Student: The target is the NrdI protein from Erysipelotrichaceae.

Target sequence: MKLVYASRTGNVEKLVNRLNADNVLKITTGEETVDEPVLLITYTDGVGQLPAIVAAFVEKNRPYVKAAAVSGNKERHPNTFGFAANVLKDTYQVPVLTIFNKDGDEETDAVIRNALNA

Starting minibinder sequence: DDDSSVFKFDANDPLVLKNFPVLFKNFVSVFRELRASKDSSPEALEKRKLFIADMKEFYSQLKKYAEEANSEEVSLMAKYIESLLQ

The two are predicted to dock like this:
């Protein structure tokens, strides 16, 4: 699968760099197009929003978006942690594999690597 | 990534509308869970405080969008959230 990500403050980008994947696209506008299966990694914006550029990307490329992973901030938003995942699941019917804190950990990396190789 | 007290939405962006119904459902659901909870530990009280702050920010965003976009649907959401916060 193609790894497609958005990162605002660098947390998701740190995770993506750690994976050292060959086939990567960063969302910068939401107008990007793909023609192959996508694993999406996004951050949470605001009080639990799916970022506008990510929503635009999913709208444009929905048939290719097979699964997602979502970053949040448990320290700042413990009760709204993962609300962006609910937008992906409920609005776009995109399965969410994991919700992780900030730049994630080794378990996060393992889940994402396993999905990329599936 | 970072919390978004700095997030600014565009009232003319139709993707903003797609976020609000799901967020509304999520906030109401968590509010009801927290109200039913009898946990008075310092950790639980701090989590409630953080949640109420987030809910007030969501309310502020709903009000701003409803006014700028002249949206009756979002105005009704804002009024409901306001009633829960009282």
């Amino acid at each position: 699968m193609k790894l497609v990500y958005a990162s605002r403050t660098g947390n998701v980008e740190k995770l993506v760099n750690r994976l050292n994947a060959d086939n990567v696209l960063k969302i910068t506008t939401g107008e990007e197009t793909v023609d192959e299966p996508v694993l999406l990694i996004t951050y949470t914006d605001g009080v639990g929003q799916l970022p506008a550029i990510v929503a635009a990307f999913v709208e444009k490329n929905r048939p290719y978006v097979k699964a997602a992973a979502v970053s949040g901030n448990k320290e700042r938003h413990p009760n709204t942690f993962g609300f962006a995942a609910n937008v992906l699941k409920d609005t776009y019917q995109v399965p969410v594999l994991t919700i992780f804190n900030k730049d994630g950990d080794e378990e996060t990396d393992a889940v994402i690597r396993n999905a990329l190789n599936a | 990534d970072d919390d978004s007290s700095v997030f600014k939405f565009d009232a003319n962006d139709p993707l903003v509308l797609k976020n609000f119904p799901v967020l509304f459902k999520n906030f109401v659901s968590v509010f009801r869970e927290l109200r039913a909870s009898k946990d008075s530990s310092p950790e639980a009280l701090e989590k409630r405080k953080l949640f109420i702050a987030d809910m007030k920010e969501f309310y502020s965003q709903l009000k701003k969008y409803a006014e700028e976009a002249n949206s009756e649907e979002v105005s009704l959401m804002a009024k409901y959230i306001e009633s829960l916060l009282q």

Tutor: All structures and binding outcomes here are computed predictions, not experimental measurements.

Student: Would you keep or drop a binder variant with valine 22 to histidine and glutamate 57 to leucine?

Tutor: Drop it; predicted binding suffers. In the parent, the best design so far, Val22 on helix 1 rests against the target's Asn86 and Val87, and Glu57 on helix 2 against its Val47. The variant cannot be placed reliably, so its contacts and the cause are uncertain.

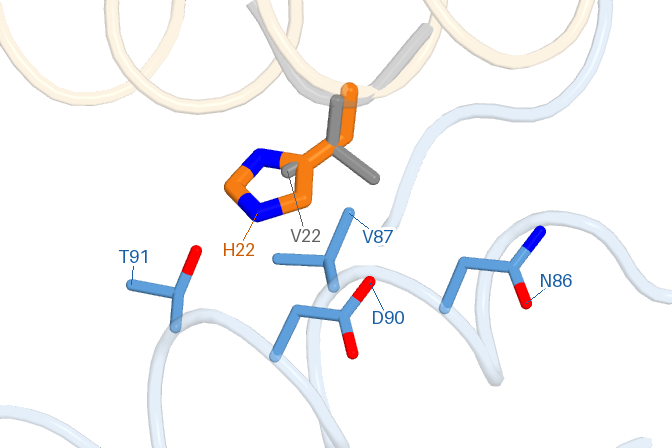
Valine 22 to histidine near target Asn86 and Val87, with the old side chain gray, the new one orange and target residues blue. Each close-up shows one of several predicted models, with close polar atoms joined by dashes; the text follows the consensus of the predictions, so the two can differ.

Student: Is the variant with serine 5 to glycine and asparagine 19 to glutamine a poorer binder than the parent?

Tutor: No, it is predicted to bind far better, and becomes the parent. Loop position 5 has no lasting contact either way. On helix 1, Gln19 keeps the hydrogen bond to the target's Leu50 backbone but packs against target Leu50 and Val87 instead of Gln49. Binder Leu23 also reaches that valine. Glutamine's extra carbon may improve the fit, though the glycine could contribute.

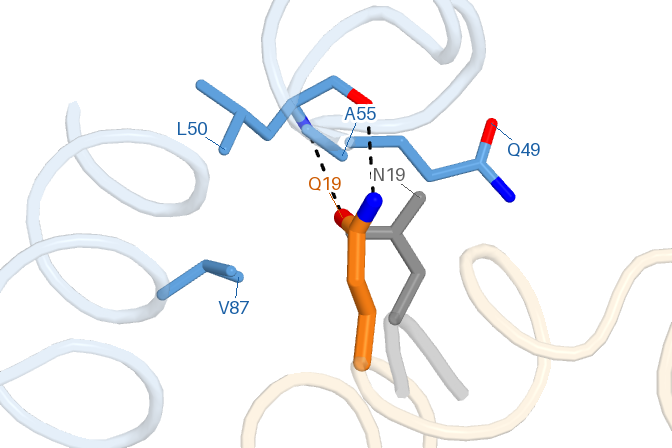
Asparagine 19 to glutamine, with target Gln49, Leu50 and Val87.

Student: Can aspartate 3 to glycine with alanine 53 to glutamate be regarded as beneficial?

Tutor: No, the pair is predicted to be inconsequential, so the parent stays. Loop residue Gly3 gains a backbone hydrogen bond to target His77, to no evident benefit. Position 53 on helix 2 has no steady contact before or after.

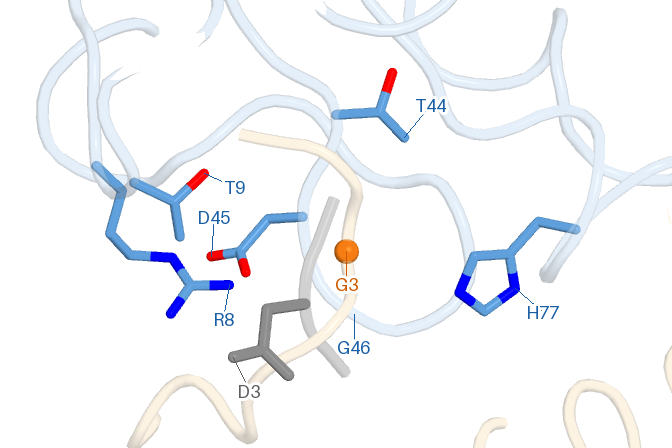
Aspartate 3 to glycine, with target Arg8, Gly46 and His77.

Student: Is aspartate 3 to glycine with asparagine 26 to serine an upgrade?

Tutor: Yes, a predicted upgrade, and both carry forward. Gly3 only grazes target Asn73. On helix 1, Ser26 preserves asparagine's packing against target Phe83 and hydrogen bond to target Asn86. A smaller polar group may fit more easily, but serine is never tested alone.

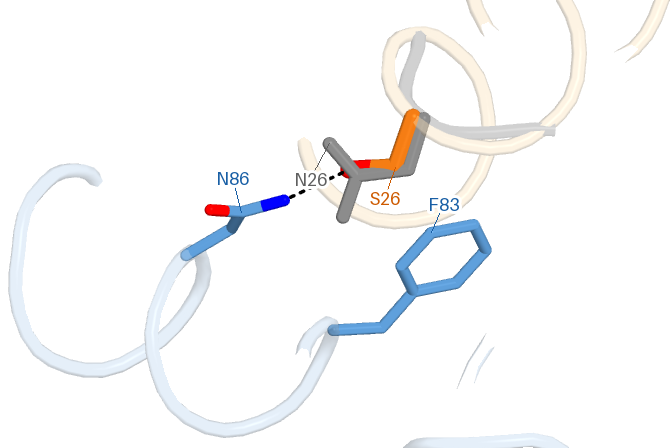
Asparagine 26 to serine, with target Phe83 and Asn86.

Student: Would you keep phenylalanine 9 to isoleucine with lysine 18 to methionine?

Tutor: Either way; predicted binding hardly shifts, and the parent stays. On helix 1, Ile9 brushes target Gln49, where Phe9 has no steady contact. Lys18 forms a salt bridge with target Glu59 and touches target Thr91, whereas Met18 simply lies against that glutamate. The charge pair appears dispensable.

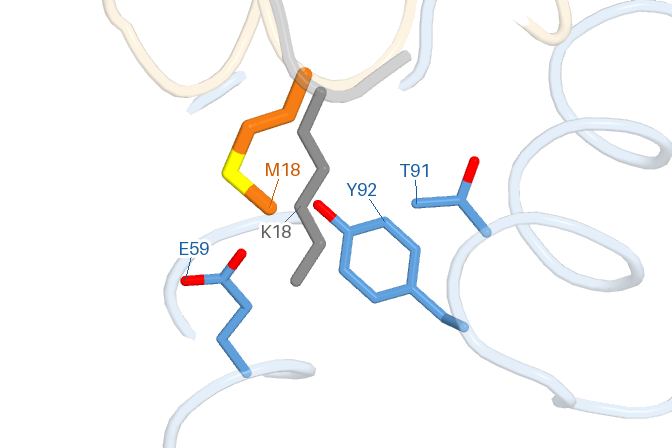
Lysine 18 to methionine, with target Glu59, Thr91 and Tyr92.

Student: Do aspartate 1 to glutamine and phenylalanine 51 to glutamine make a poorer binder?

Tutor: Yes, a far poorer one in the prediction. Binder residue 1 trades a salt bridge with target Arg76 for a backbone hydrogen bond to target Thr9. On helix 2, Phe51 covers the target's Asn79 and Thr80, while Gln51 reaches only Asn79. Losing the broad ring, the charge or both could explain it.

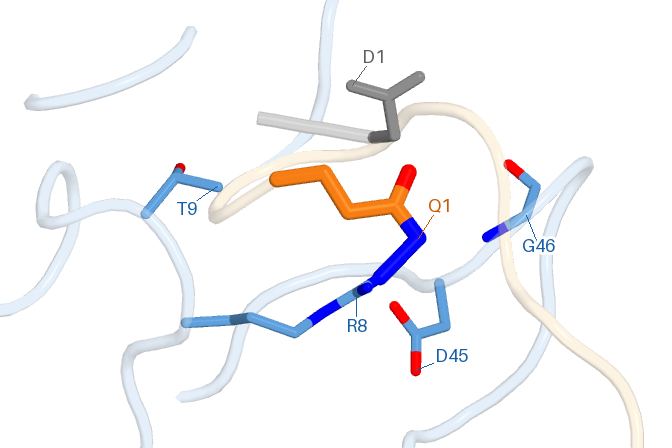
Aspartate 1 to glutamine near target Arg8 and Thr9, with the old binder overlaid on the new pose.

Student: Is phenylalanine 9 to leucine with glutamine 19 to histidine beneficial?

Tutor: No, it is inconsequential for computed binding, and neither is kept. Binder position 9 still lacks a stable contact. His19 retains packing against target Val87 and exchanges the bond to the target's Leu50 backbone for one to its Tyr92, perhaps an even trade.

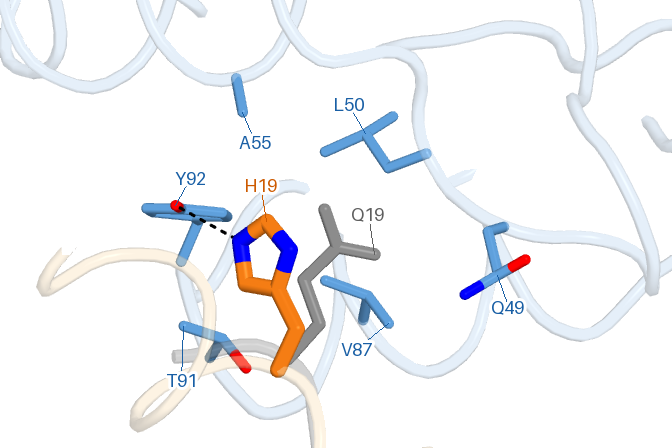
Glutamine 19 to histidine, with target Leu50, Val87 and Tyr92.

Student: Is serine 4 to glycine with lysine 47 to aspartate an upgrade?

Tutor: No, more of a predicted sidegrade, so the parent stands. Gly4 picks up only glancing contacts. On helix 2, Asp47, like the lysine, leans on target Pro78 and hydrogen bonds through its backbone to target Asn79. Neither contact needs a charge, which may be why reversal is tolerated.

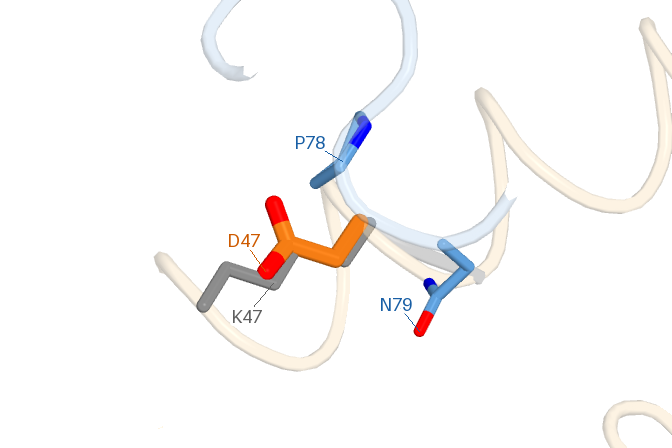
Lysine 47 to aspartate, with target Pro78 and Asn79.

Student: Would you keep or drop lysine 18 to asparagine with aspartate 54 to lysine?

Tutor: Drop it; modelled binding suffers. Asn18 replaces the salt bridge to target Glu59 with a hydrogen bond. On helix 2, Asp54 hydrogen bonds to target His77 and Thr80; Lys54 keeps the first bond, loses the second and reaches the target's Gly46 backbone. Since methionine is tolerated at 18, position 54 is the likelier cause, though unproven.

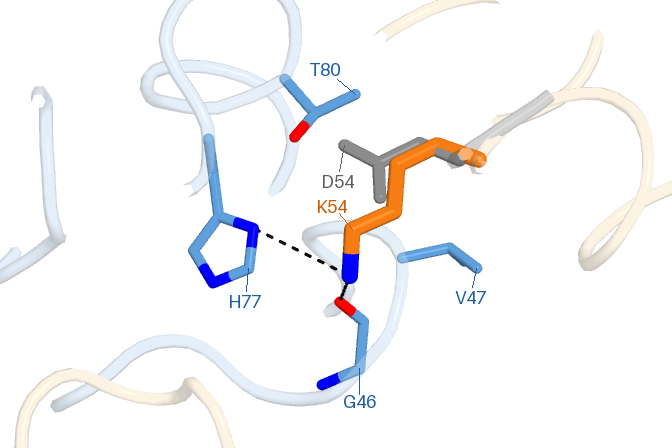
Aspartate 54 to lysine, with target Gly46, His77 and Thr80.

Student: Is the variant with phenylalanine 27 to glycine and phenylalanine 58 to isoleucine a poorer binder?

Tutor: Yes, it is expected to be much poorer. Phe27 on helix 1 nestles among target Val47, Thr80 and Phe83, and glycine loses all of that. Ile58 on helix 2 still meets target Val47. Glycine probably leaves a cavity and loosens the helix, although the isoleucine may cost something too.

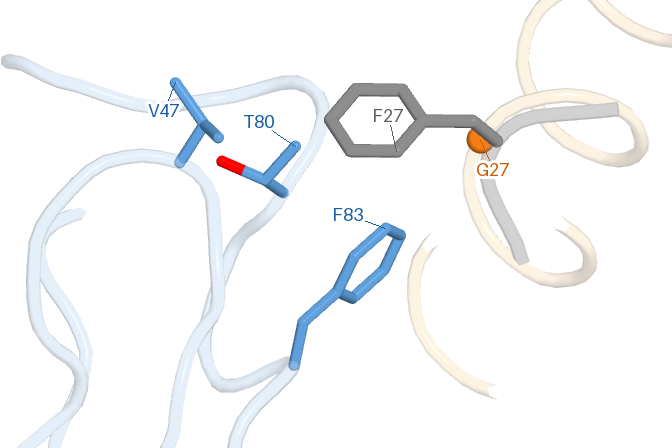
Phenylalanine 27 to glycine, with target Val47, Thr80 and Phe83.

Student: Can leucine 15 to phenylalanine with phenylalanine 27 to methionine be called beneficial?

Tutor: No, it is strongly detrimental to predicted binding. On helix 1, Phe15 keeps leucine's target partners, Ala55, Ala56 and Glu59, and Met27 keeps those of Phe27, so these contacts don't explain the drop. Elsewhere, binder Lys47 loses its bond to target Asn79. Either new shape might unsettle the fit.

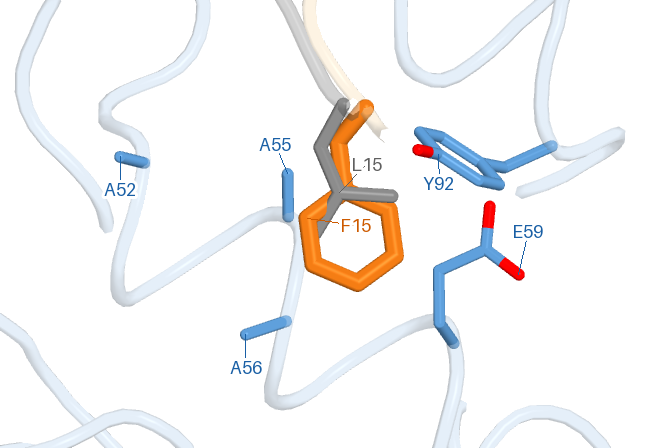
Leucine 15 to phenylalanine, with target Ala55, Ala56 and Glu59.

Student: Is glutamine 19 to methionine with leucine 50 to valine an upgrade?

Tutor: No, a predicted downgrade. Met19 still packs against target Leu50 and Val87 but lacks glutamine's hydrogen bond. The binder's own Leu50, on helix 2, sits against target Pro78, which the shorter valine scarcely reaches. Either loss could matter.

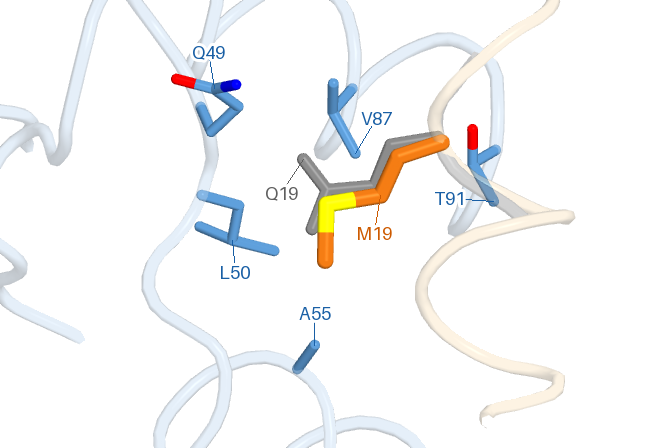
Glutamine 19 to methionine, with target Leu50 and Val87.

Student: Would you keep valine 6 to threonine with aspartate 13 to valine?

Tutor: Keep it as the new parent; predicted binding improves. Loop residue Thr6 now skims target Asp45. On helix 1, Val13 gives up aspartate's faint contact with target Ala52, and binder Asn12 settles against that alanine. These small changes don't clearly explain the gain.

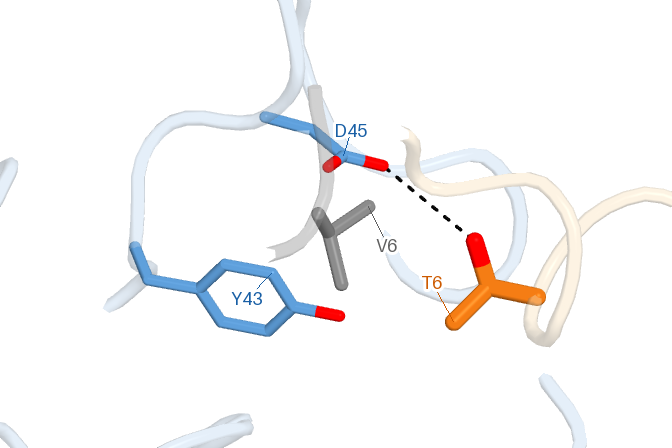
Valine 6 to threonine near target Tyr43 and Asp45, with the old binder overlaid on the new pose.

Student: Do leucine 15 to phenylalanine and phenylalanine 51 to tryptophan give a poorer binder?

Tutor: Yes, poorer as modelled. Phe15 again keeps leucine's partners. Trp51 touches target Asn79 but loses target Thr80, and binder Asp54 loses its bond to that threonine. Both replacements at 51 thus give up the same contact, but both Phe15 variants also fare badly, so neither mutation can be singled out.

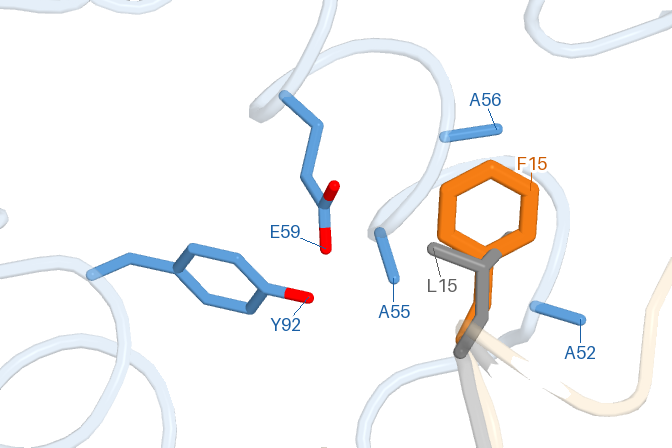
Leucine 15 to phenylalanine, with target Ala52, Ala55, Ala56 and Glu59.

Student: Is threonine 6 to isoleucine with valine 30 to threonine beneficial?

Tutor: No, it is computed to be inconsequential, and the parent remains. Ile6 loses the light touch on target Asp45. On helix 1, Val30 meets target Asn79 and Phe83, while the similarly sized but more polar Thr30 meets only the asparagine.

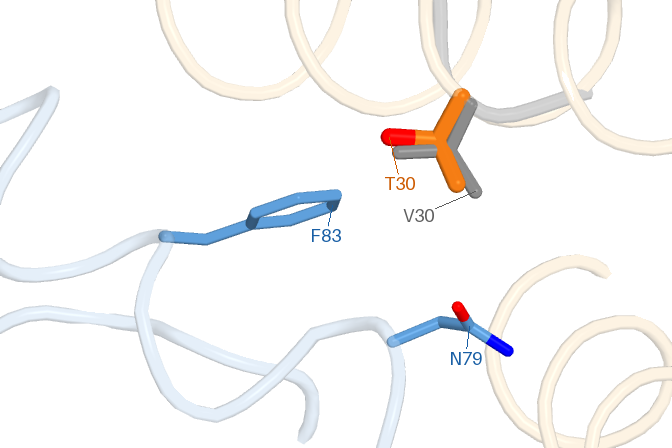
Valine 30 to threonine, with target Asn79 and Phe83.

Student: Is valine 30 to threonine with arginine 48 to asparagine an upgrade?

Tutor: No, a predicted sidegrade that isn't carried forward. On helix 2, Asn48 just reaches target Asn79, where arginine has no steady contact. Thr30 again loses target Phe83, suggesting this particular contact matters little.

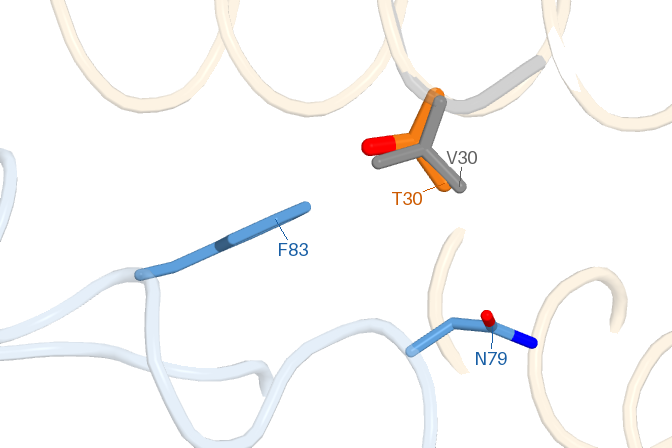
Valine 30 to threonine beside target Asn79 and Phe83.

Student: Would you keep or drop asparagine 12 to methionine with glutamate 57 to aspartate?

Tutor: Drop it; predicted binding suffers greatly. Met12 retains contact with target Ala52, but Asp57, a carbon shorter than glutamate, no longer reaches target Val47. Binder Phe27 loses its packing on target Thr80, and binder Asp54 its hydrogen bond there. Glutamate's reach may help seat helix 2, though the methionine could share responsibility.

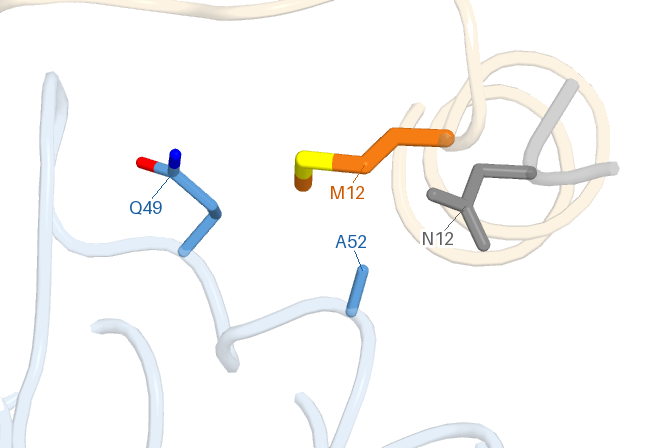
Asparagine 12 to methionine, with target Gln49 and Ala52.

Student: Which design is best overall?

Tutor: The one carrying aspartate 3 to glycine, serine 5 to glycine, valine 6 to threonine, aspartate 13 to valine, asparagine 19 to glutamine and asparagine 26 to serine. It is predicted to bind far better than the start, with a confidently modelled interface.

Its sequence: DDGSGTFKFDANVPLVLKQFPVLFKSFVSVFRELRASKDSSPEALEKRKLFIADMKEFYSQLKKYAEEANSEEVSLMAKYIESLLQ

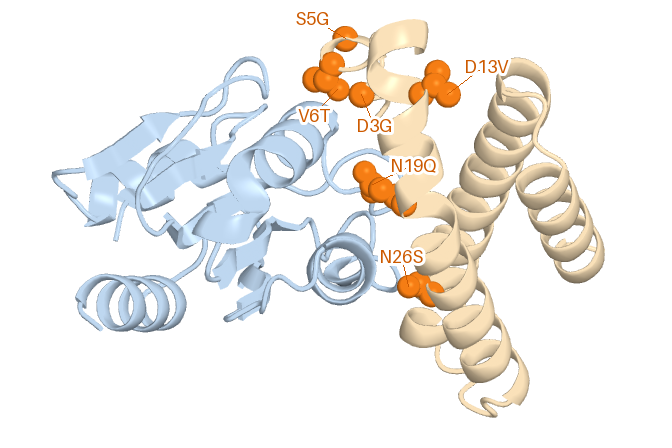
The final complex, with the target pale blue, the binder pale orange and side chains that differ from the start as orange spheres.

Student: What does this target want from a binder?

Tutor: The predictions favor two helices combining close hydrophobic packing with well-placed hydrogen bonds, though paired mutations make each preference an inference.

On helix 1, they favor an aromatic Phe27 among target Val47, Thr80 and Phe83, with aliphatic Leu15 against target Ala55 and Ala56. Binder Val22 and Leu23 cover target Val87. Position 19 suits a side chain that both packs and hydrogen bonds, such as glutamine or histidine, and position 26 a small polar one facing target Asn86.

On helix 2, they favor leucine at 50 against target Pro78, phenylalanine at 51 over target Asn79 and Thr80, and aspartate at 54 bonding to target His77 and Thr80. Binder Glu57 and Phe58 supply the reach to target Val47.

Binder positions 9, 30 and 47 appear tolerant, as does methionine at 18. The predictions argue against replacing the phenylalanines at 27 and 51, enlarging 15, removing the hydrogen bond at 19, shortening 50 or 57, or reversing the charge at 54.